# Antibody Fv substitutions against a resolvase/invertase-type recombinase domain

The target is a resolvase/invertase-type recombinase catalytic domain-containing protein from Eubacteriales.

Target sequence: MEKIKQAWIYCAIDAPEDTHGRLKEQFKRLYDYAEQGEFETIGSSSDCGSRPLMDRPGFRHFIEVAKKGRANVMLVINRNPLSYSSMQLAQIQAMAESLNVEIWSPQEGRIF

Starting Fv, numbered sequentially along each chain (H: heavy, L: light, with target residues unprefixed): VH: QVQLQQPGTDLVKPGASVKLSCKASGYTFKSRSMHWVKQRPGQGLEWIGNIYPSTGKINQNEKFKNKATLTVDKSSSTAYMHLSSLTSEDSAVYYCAIKYYFVFYWGQGTTLTVSS VL: DIVMTQSQKFMSTSVGDRVSVTCKASQNVYNNVAWYQQKPGQSPKALIYSFGLRQSGVPDRFTGSGSGTDFTLTISDVQSEDLTEYFCEQGSILPTTFGGGTKLEIK

Predicted starting complex, target first:
């Protein structure tokens, strides 16, 4: 049975403001990636700053949408918008498994 | 180029049923859900629901739960919406649409007139 | 259900003016608003998604702004063909809902 990949585009930067267009650049890259794959994009969100992932409003919006069964994939440019810490990445993997969602990037394909 | 081809008009009597069609071309039919939207004259747009051609999964607006049934025929790349127990309130333009880059690309619409 | 409100049903403007059409969501929809144009007797045409993503063939005089609950479609240097109806949409939280529309008319 083919799986519907209902994708959410998540963009994030460490800076408190996006003065150099990095969020728009991430969005465009992920947009194009989704169109080359078999992803149906349903929405997007973005975050600025260095808050822990679970405290970020844009990330929490994805969680809300995923819990309602609307999205089952999150697209990120790479692992950096999520965390640099291997311990935190393992926690994110456990969360993804519990929600039955996948996390993908252009260079790695499915991360989790 | 994406095309969603719908019959322009349909005239039916109250109490009858109708099956509206939407033939898709210019993209991979199974890769995107097909949406249906109702527009009454002088009124806003109402989302009826969508169907995923690959699995047959349906998300439907509760308002239309007992009015509309969505189906697809993958072999002909055609989506259908069956409307039952027609009344004058069902007279409207019905669009099929797909989302591409987060926005709807719309068919031409079918104008349904329910009249005795 | 998320209510998308366009408070002005009609707006008067002149060719060459700058006009802004507003849309308010009843709860936070982040960046997930799209704008459409609909001419009489035609199906809607997509203009812009949030982040200012203008669709192919849409003139750069159309811009989108806002996030959260308050969204604006701005048309600079209004042309005669722009004097038609515009509406917003959110689709990330089902059911998908639309604004009631704003018709631009000559002054």
């Amino acid at each position: 049975m083919e799986k519907i990949k209902q994708a959410w585009i998540y963009c994030a930067i460490d800076a408190p403001e996006d003065t150099h267009g990095r969020l728009k650049e991430q969005f465009k890259r992920l947009y194009d990636y989704a169109e080359q794959g078999e992803f149906e994009t349903i929405g997007s969100s973005s975050d600025c700053g260095s808050r822990p992932l679970m405290d970020r409003p844009g990330f929490r919006h994805f969680i809300e949408v995923a819990k309602k069964g609307r999205a089952n994939v999150m697209l990120v440019i790479n692992r950096n918008p999520l965390s640099y810490s291997s311990m935190q990445l393992a926690q994110i993997q456990a969360m993804a498994e519990s929600l039955n969602v996948e996390i993908w990037s252009p260079q790695e394909g499915r991360i989790f | 180029q994406v095309q969603l081809q719908q019959p322009g008009t349909d005239l039916v009597k109250p109490g009858a049923s109708v099956k509206l069609s939407c033939k898709a071309s210019g993209y991979t039919f199974k890769s995107r859900s097909m949406h249906w939207v109702k527009q009454r004259p002088g009124q806003g747009l109402e989302w009826i629901g969508n169907i995923y051609p690959s699995t047959g999964k349906i998300n439907q607006n509760e308002k239309f739960k007992n009015k509309a049934t969505l189906t697809v025929d993958k072999s002909s790349s055609t989506a259908y919406m069956h409307l039952s127990s027609l009344t004058s309130e069902d007279s409207a333009v019905y669009y099929c649409a797909i989302k591409y880059y987060f926005v709807f690309y719309w068919g031409q619409g079918t104008t349904l007139t329910v009249s005795s | 259900d998320i209510v998308m409100t366009q408070s002005q049903k009609f707006m008067s403007t002149s060719v060459g003016d700058r006009v802004s059409v507003t849309c308010k969501a009843s709860q936070n929809v982040y960046n997930n608003v799209a704008w459409y144009q609909q001419k009489p007797g035609q199906s809607p045409k997509a203009l812009i998604y949030s982040f200012g993503l203008r669709q192919s063939g849409v003139p750069d005089r159309f811009t989108g702004s806002g996030s959260g609950t308050d969204f604006t479609l701005t048309i600079s240097d209004v042309q005669s063909e722009d004097l038609t109806e515009y509406f917003c949409e959110q689709g990330s939280i089902l059911p998908t809902t639309f604004g009631g529309g704003t018709k631009l008319e000559i002054k």

Every structure and effect described here comes from computational prediction, and none is measured.

## 1. H:S33D

H:S33D gives a large predicted loss against the starting design, which remains the running best.

H:S33, in CDR-H1, hydrogen bonds to the target's strand residue E40 through both its backbone and its side chain. The variant cannot be placed reliably on the target, so there are no new contacts to inspect. A likely explanation is that aspartate replaces a hydroxyl donor with a negative charge right beside the E40 carboxylate.

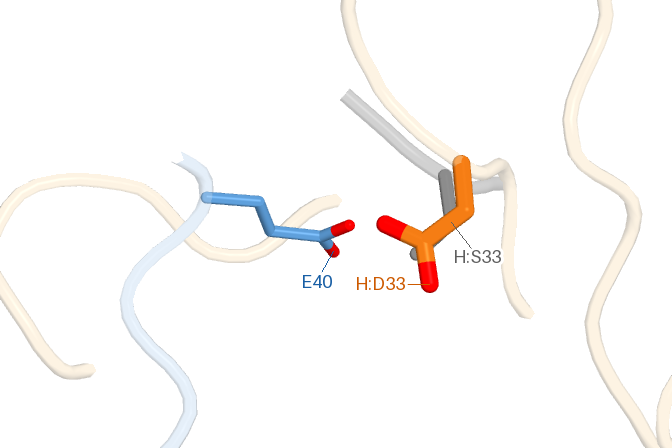
H:S33D is shown by E40, with the variant laid onto the earlier pose, the old side chain gray, the new one orange and the target blue. Throughout, dashed lines are the polar contacts of just the one model drawn; the text goes by what most predictions agree on, which may be fewer bonds.

## 2. H:Y100N

With H:Y100N the prediction is essentially unchanged, and the running best stays.

H:Y100, in CDR-H3, only grazes E35, and the asparagine only grazes Y31, so the ring seems to contribute little directly. The pose does shift: H:Y101 gains a hydrogen bond to D32, while H:S33 loses its side-chain bond to E40 and H:Y52 loses its hold on Q6. An even outcome can conceal a rearranged interface.

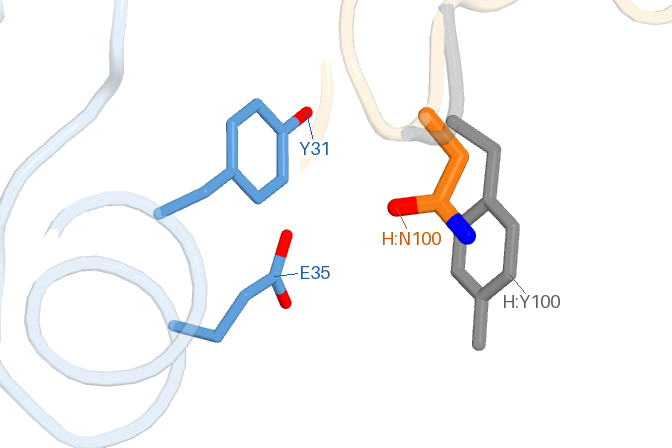
H:Y100N is shown near Y31 and E35, with the old binder laid onto the new pose.

## 3. H:S33R + L:Y30R

The calculation strongly disfavors H:S33R + L:Y30R, and neither substitution is kept.

The pair replaces the serine that bonds to E40 and the CDR-L1 tyrosine that rests against P57 and H61 while bonding to the P57 backbone. No dependable pose emerges. Arginine might look like a natural partner for E40, but it may be too long for a spot that serine already reaches. At L:30 it gives up an aromatic face. Either change could be responsible.

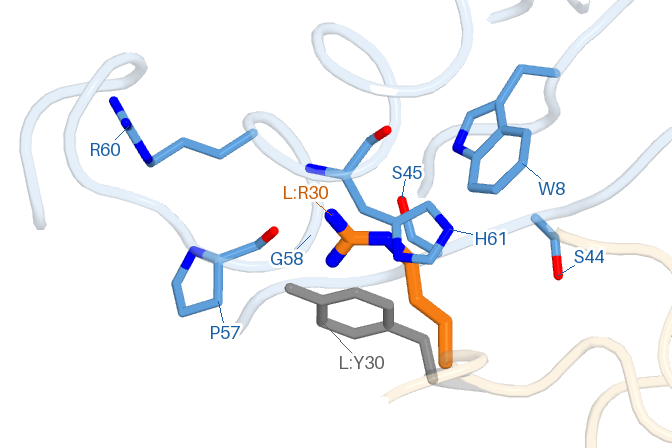
L:Y30R is laid onto the earlier pose among W8, S44, S45, P57, G58, R60 and H61.

## 4. L:Y30K + L:L94V

L:Y30K + L:L94V produces a large predicted loss, so the starting design is still the running best.

Again the complex is too uncertain to read. Lysine removes the ring lying against P57 and H61, and valine shortens the CDR-L3 leucine that leans on R70. This variant and the previous one both put a flexible cation at L:30, which suggests that the helical patch prefers a ring, though neither tests that position alone.

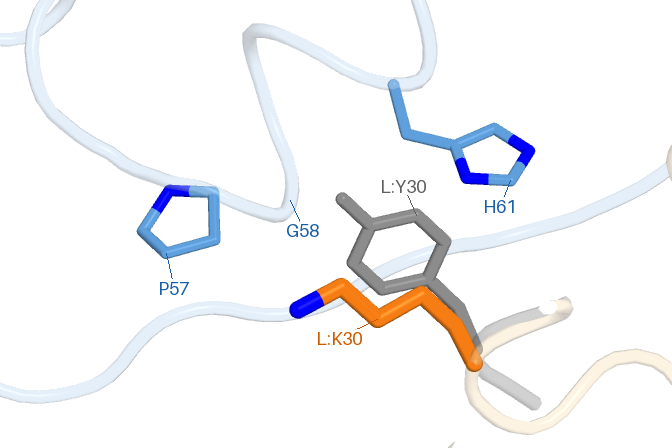
L:Y30K is laid onto the earlier pose beside P57, G58 and H61.

## 5. H:F102W + L:S92Y

H:F102W + L:S92Y is heavily disfavored by the calculation and is dropped.

H:F102, in CDR-H3, sits among I9, F27, Y31, T41, I42 and G43, in a largely hydrophobic site between a helix and the neighboring stretch of chain. L:S92, in CDR-L3, lies against W8. Both substitutions add bulk where the partners already touch, and the variant has no trustworthy placement. Crowding is a reasonable inference, but it could arise at either position.

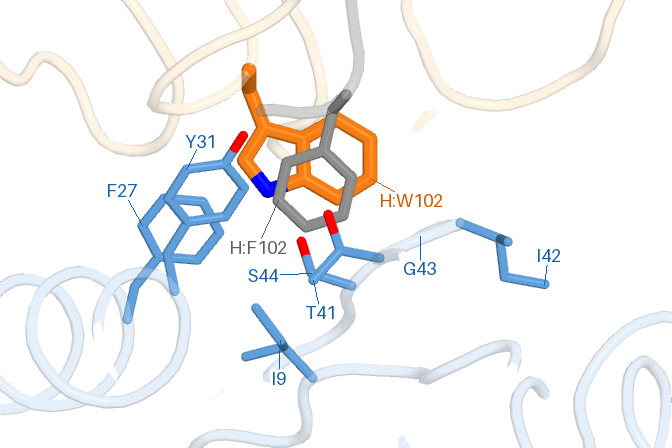
H:F102W is shown with I9, F27, Y31, T41, I42, G43 and S44.

## 6. H:Y101K

H:Y101K brings a predicted gain and becomes the running best.

The CDR-H3 tyrosine lies against Y31 and E35 on the target helix. Lysine keeps the Y31 packing and adds a hydrogen bond to that residue from its own backbone. Elsewhere, H:Y52 comes against E40 and L:G91 loses a backbone bond to R70.

The slimmer side chain may let the loop settle more comfortably. Its charge could also suit nearby D32 and E35, although the model shows no salt bridge from this lysine.

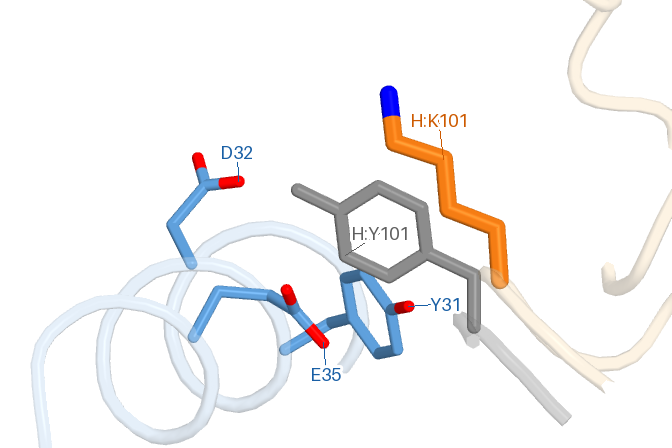
H:Y101K is shown alongside Y31, D32 and E35.

## 7. L:F51H + L:L53I

The calculation is about neutral on L:F51H + L:L53I, so the running best carries only H:Y101K.

In CDR-L2, L:F51 covers L23, K24 and F27, whereas histidine just brushes K24. L:L53 touches K24, F27 and K28, while isoleucine moves toward F27 and Y31. Both H:F102 and L:S50 lose contact with F27. In exchange, H:K101 reaches E35, L:N32 meets G43, and L:Y30 bonds to the G58 backbone. Those additions may offset the thinner coverage of the helix.

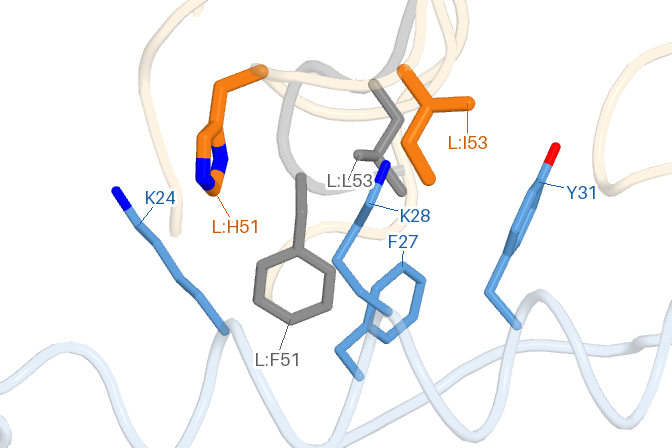
L:F51H and L:L53I are shown near K24, F27, K28 and Y31, with the old binder laid onto the new pose.

## 8. H:K57N + L:S92T

H:K57N + L:S92T comes out as a predicted loss and is not carried forward.

H:K57, in CDR-H2, reaches the backbone of loop residue G69, but the shorter asparagine makes no lasting contact. L:S92 bonds to the S44 backbone in the running best, and threonine trades that for packing against W8 and G43. Packing also shifts elsewhere, with gains at E35 and I42 and losses at E40, L23 and K24. Each substitution forfeits a bond to the target's main chain, so both are plausible contributors.

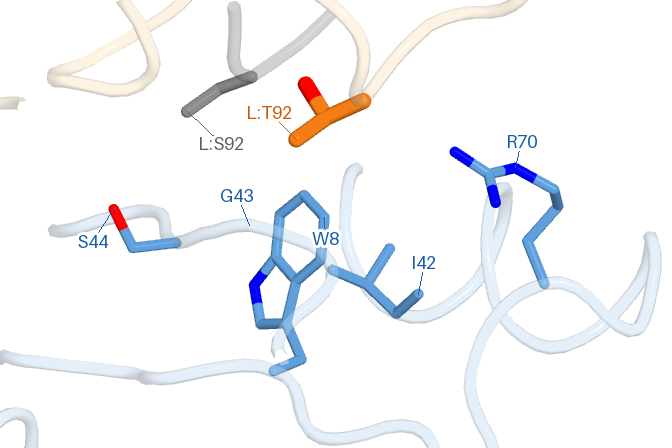
L:S92T is shown among W8, I42, G43, S44 and R70.

## 9. L:L94R

L:L94R is disfavored by the calculation, and leucine stays.

Leucine offers R70 an uncharged surface to lie against. Arginine keeps that contact but brings a positive charge close to another, making repulsion the likely cost. L:G91 regains its backbone bond to R70, and some packing is added at W8 and E35. However, H:S33 loses its backbone bond to E40, and contacts with Q6 and K24 also slip.

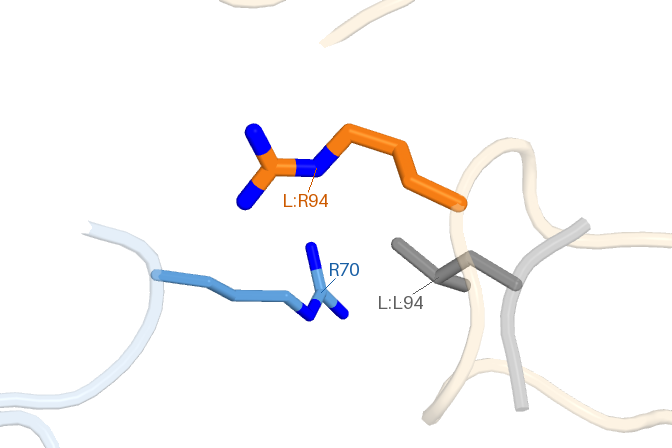
L:L94R is shown next to R70.

## 10. L:S50P

L:S50P makes no appreciable difference to the prediction and is not adopted.

Serine and proline both rest against F27 from this CDR-L2 position. Proline removes the hydroxyl and constrains the backbone, yet the contact survives. A compact side chain seems to be enough here, with no evident need for serine's hydrogen bonding.

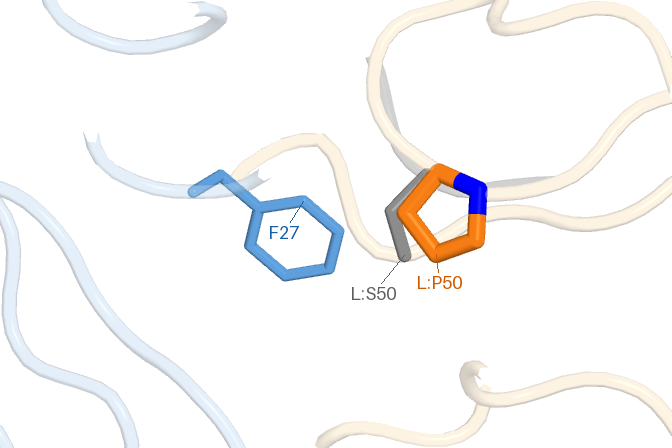
L:S50P is shown against F27.

## 11. H:Y52R + L:S92N

A predicted gain follows from H:Y52R + L:S92N, and both join H:Y101K in the running best.

In CDR-H2, tyrosine touches Q6 and E40, while arginine retains only Q6. No salt bridge to E40 appears. At L:92, asparagine preserves the bond to the S44 backbone, adds packing against W8, and bonds to R70 through its own backbone. Along the helices, contacts with E35 and Y31 are added as some with L23, K24 and F27 fall away.

The compact amide appears to suit a site offering both an aromatic surface and exposed backbone. Its contacts make it the more obvious explanation, but the gain belongs to the pair.

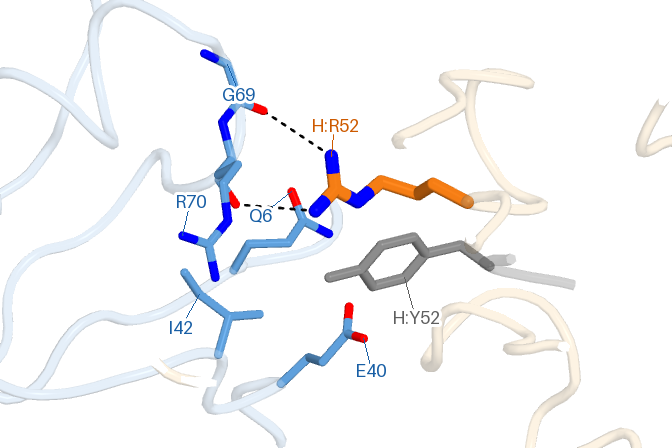
H:Y52R is shown with Q6, E40, I42, G69 and R70.

## 12. H:R52Y + L:N92H

For H:R52Y + L:N92H the result is a large predicted loss, and the running best holds.

The restored tyrosine packs against Q6 and hydrogen bonds to it. Histidine at L:92 keeps W8 and engages H61 through packing and a hydrogen bond, but gives up the bonds to S44 and R70. H:K57 also loses its packing against G69.

Because H:Y52 was present in earlier running bests, suspicion falls more on histidine, though the reversion may contribute. The new H61 contacts apparently do not make up for what is lost.

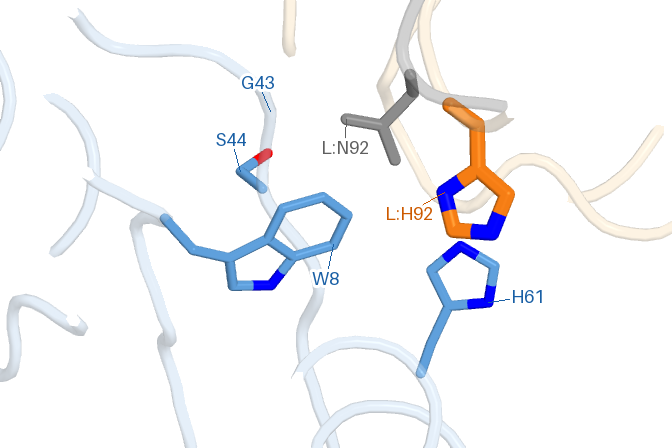
L:N92H is shown among W8, G43, S44 and H61.

## 13. L:S50G + L:F51R

The calculation disfavors L:S50G + L:F51R, so both are discarded.

L:S50 makes only glancing contact with F27 at this stage, while L:F51 lies against K24 and F27. Neither replacement stays in touch with the target, and the Fv adopts a different pose. Glycine may loosen the loop, and arginine is probably a poor match for a helix bearing K24 and K28. Phenylalanine itself does not seem essential, since variant 7 tolerates histidine.

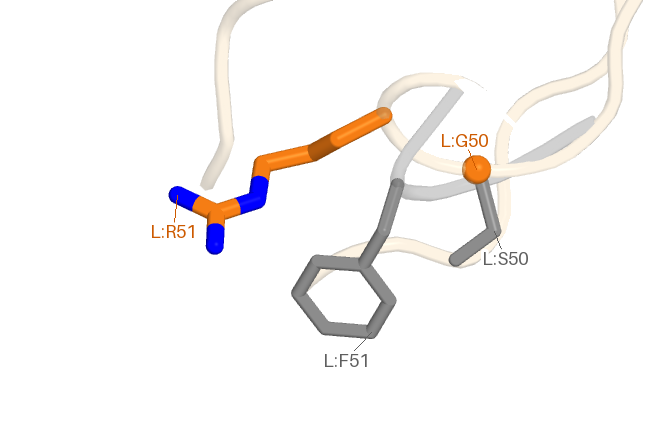
L:S50G and L:F51R are shown with the old binder laid onto the new pose and no target residue near enough to draw.

## 14. H:F102L + L:Y30F

H:F102L + L:Y30F is favored by the calculation, and both substitutions enter the running best.

Leucine at H:102 keeps F27, T41 and G43, picks up I42, and lets go of I9 and Y31. At L:30, tyrosine by now touches S45 and G58, and phenylalanine extends that coverage to P57 and H61. Hydrogen bonds also form from H:K57 to the G69 backbone and from L:N31 to S46, while L:L53 leaves Y31.

Both replacements stay hydrophobic while becoming a little smaller, which may allow closer seating. Their individual contributions cannot be separated.

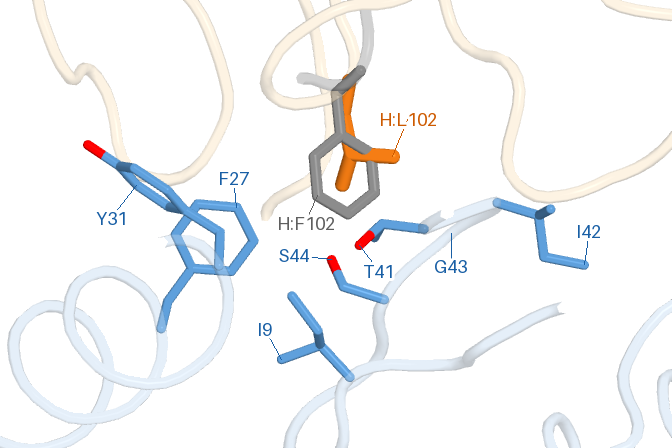
H:F102L is shown with I9, F27, Y31, T41, I42, G43 and S44.

## 15. H:S33T + H:T55N

H:S33T + H:T55N leaves the prediction level, and the running best is retained.

Threonine reproduces serine's backbone and side-chain bonds to E40. H:55 sits at the edge of CDR-H2's footprint, brushing E2 as threonine and K3 as asparagine. H:S31 gains contact with I4, and L:N31 loses its bond to S46. These look like minor exchanges around a preserved core.

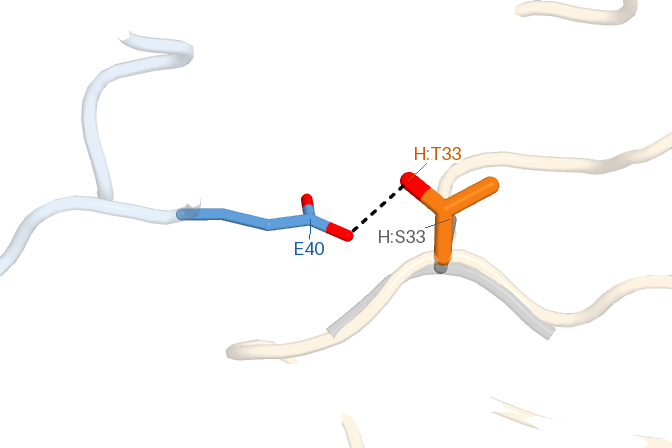
H:S33T, from the paired variant, is shown beside E40.

## 16. H:S33T

On its own, H:S33T is neither favored nor disfavored, so serine remains.

The hydrogen bonds to E40 are again intact, and the extra methyl group brings no evident benefit or penalty. Set against aspartate in variant 1, this supports the idea that a small hydroxyl-bearing side chain is what suits the position.

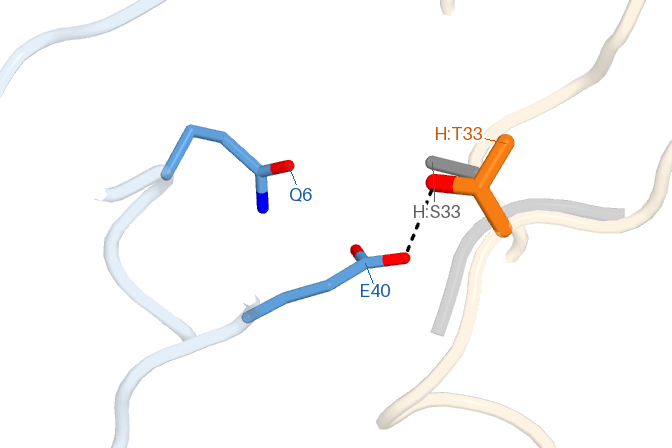
H:S33T is shown with Q6 and E40.

## 17. H:S33T + L:G91S

H:S33T + L:G91S yields no clear predicted change, and neither is taken forward.

H:T33 still holds E40. In CDR-L3, glycine is only marginally in touch with I42 and R70, whereas serine makes a backbone bond to R70. Its neighbor L:N92 turns from W8 and S44 toward H61, and the L:N31 bond to S46 disappears. Since H:S33T is neutral alone, L:G91S appears to exchange contacts without a net benefit.

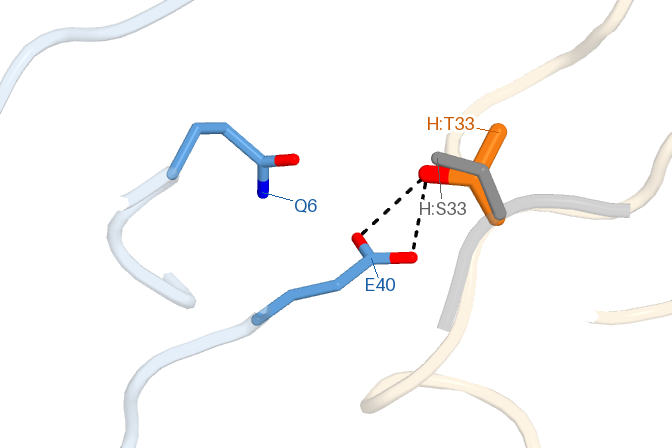
H:S33T, from the variant that includes L:G91S, is shown near Q6 and E40.

## The resulting design

The overall best is variant 14, which carries H:Y52R + H:Y101K + H:F102L + L:Y30F + L:S92N. It shows a large predicted gain over the starting Fv, and its interface is modelled with confidence.

Final sequence: VH: QVQLQQPGTDLVKPGASVKLSCKASGYTFKSRSMHWVKQRPGQGLEWIGNIRPSTGKINQNEKFKNKATLTVDKSSSTAYMHLSSLTSEDSAVYYCAIKYKLVFYWGQGTTLTVSS VL: DIVMTQSQKFMSTSVGDRVSVTCKASQNVFNNVAWYQQKPGQSPKALIYSFGLRQSGVPDRFTGSGSGTDFTLTISDVQSEDLTEYFCEQGNILPTTFGGGTKLEIK

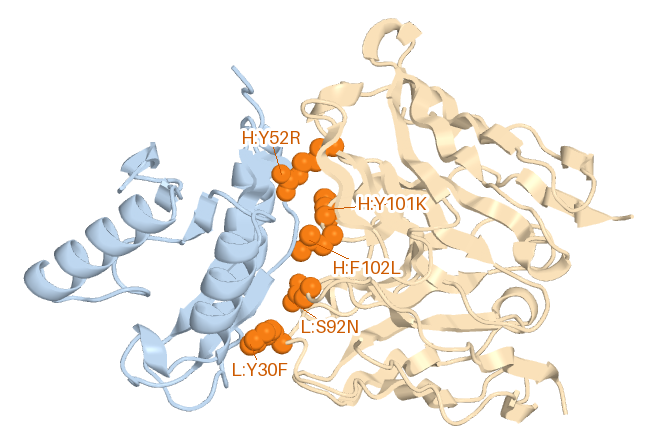
The whole final complex is shown with the target pale blue, the binder pale orange, and the side chains that differ from the start as orange spheres.

## What this target wants from a binder

The predictions favor moderately sized hydrophobic side chains at the main packing sites: leucine at H:102 against F27 and T41 to G43, and phenylalanine at L:30 across S45, P57, G58 and H61. L:Y49, L:F51 and L:L53 cover the helix from L23 to Y31, with some room for variation at L:50, L:51 and L:53. Lysine is preferred to tyrosine at H:101, beside Y31.

Around that packing, they favor polar groups of the right length. Serine or threonine at H:33 holds E40, asparagine at L:92 bonds to S44 and R70, lysine at H:57 reaches the G69 backbone, and arginine at H:52 engages Q6. H:R32 also forms a salt bridge with E35, though no variant tests it.

The clearest things to avoid are an acid at H:33 facing E40 and arginine at L:94 facing R70. The calculation also disfavors variants with arginine at H:33, a cation at L:30 or L:51, tryptophan at H:102, or a ring at L:92, but those warnings come from paired substitutions and are less certain.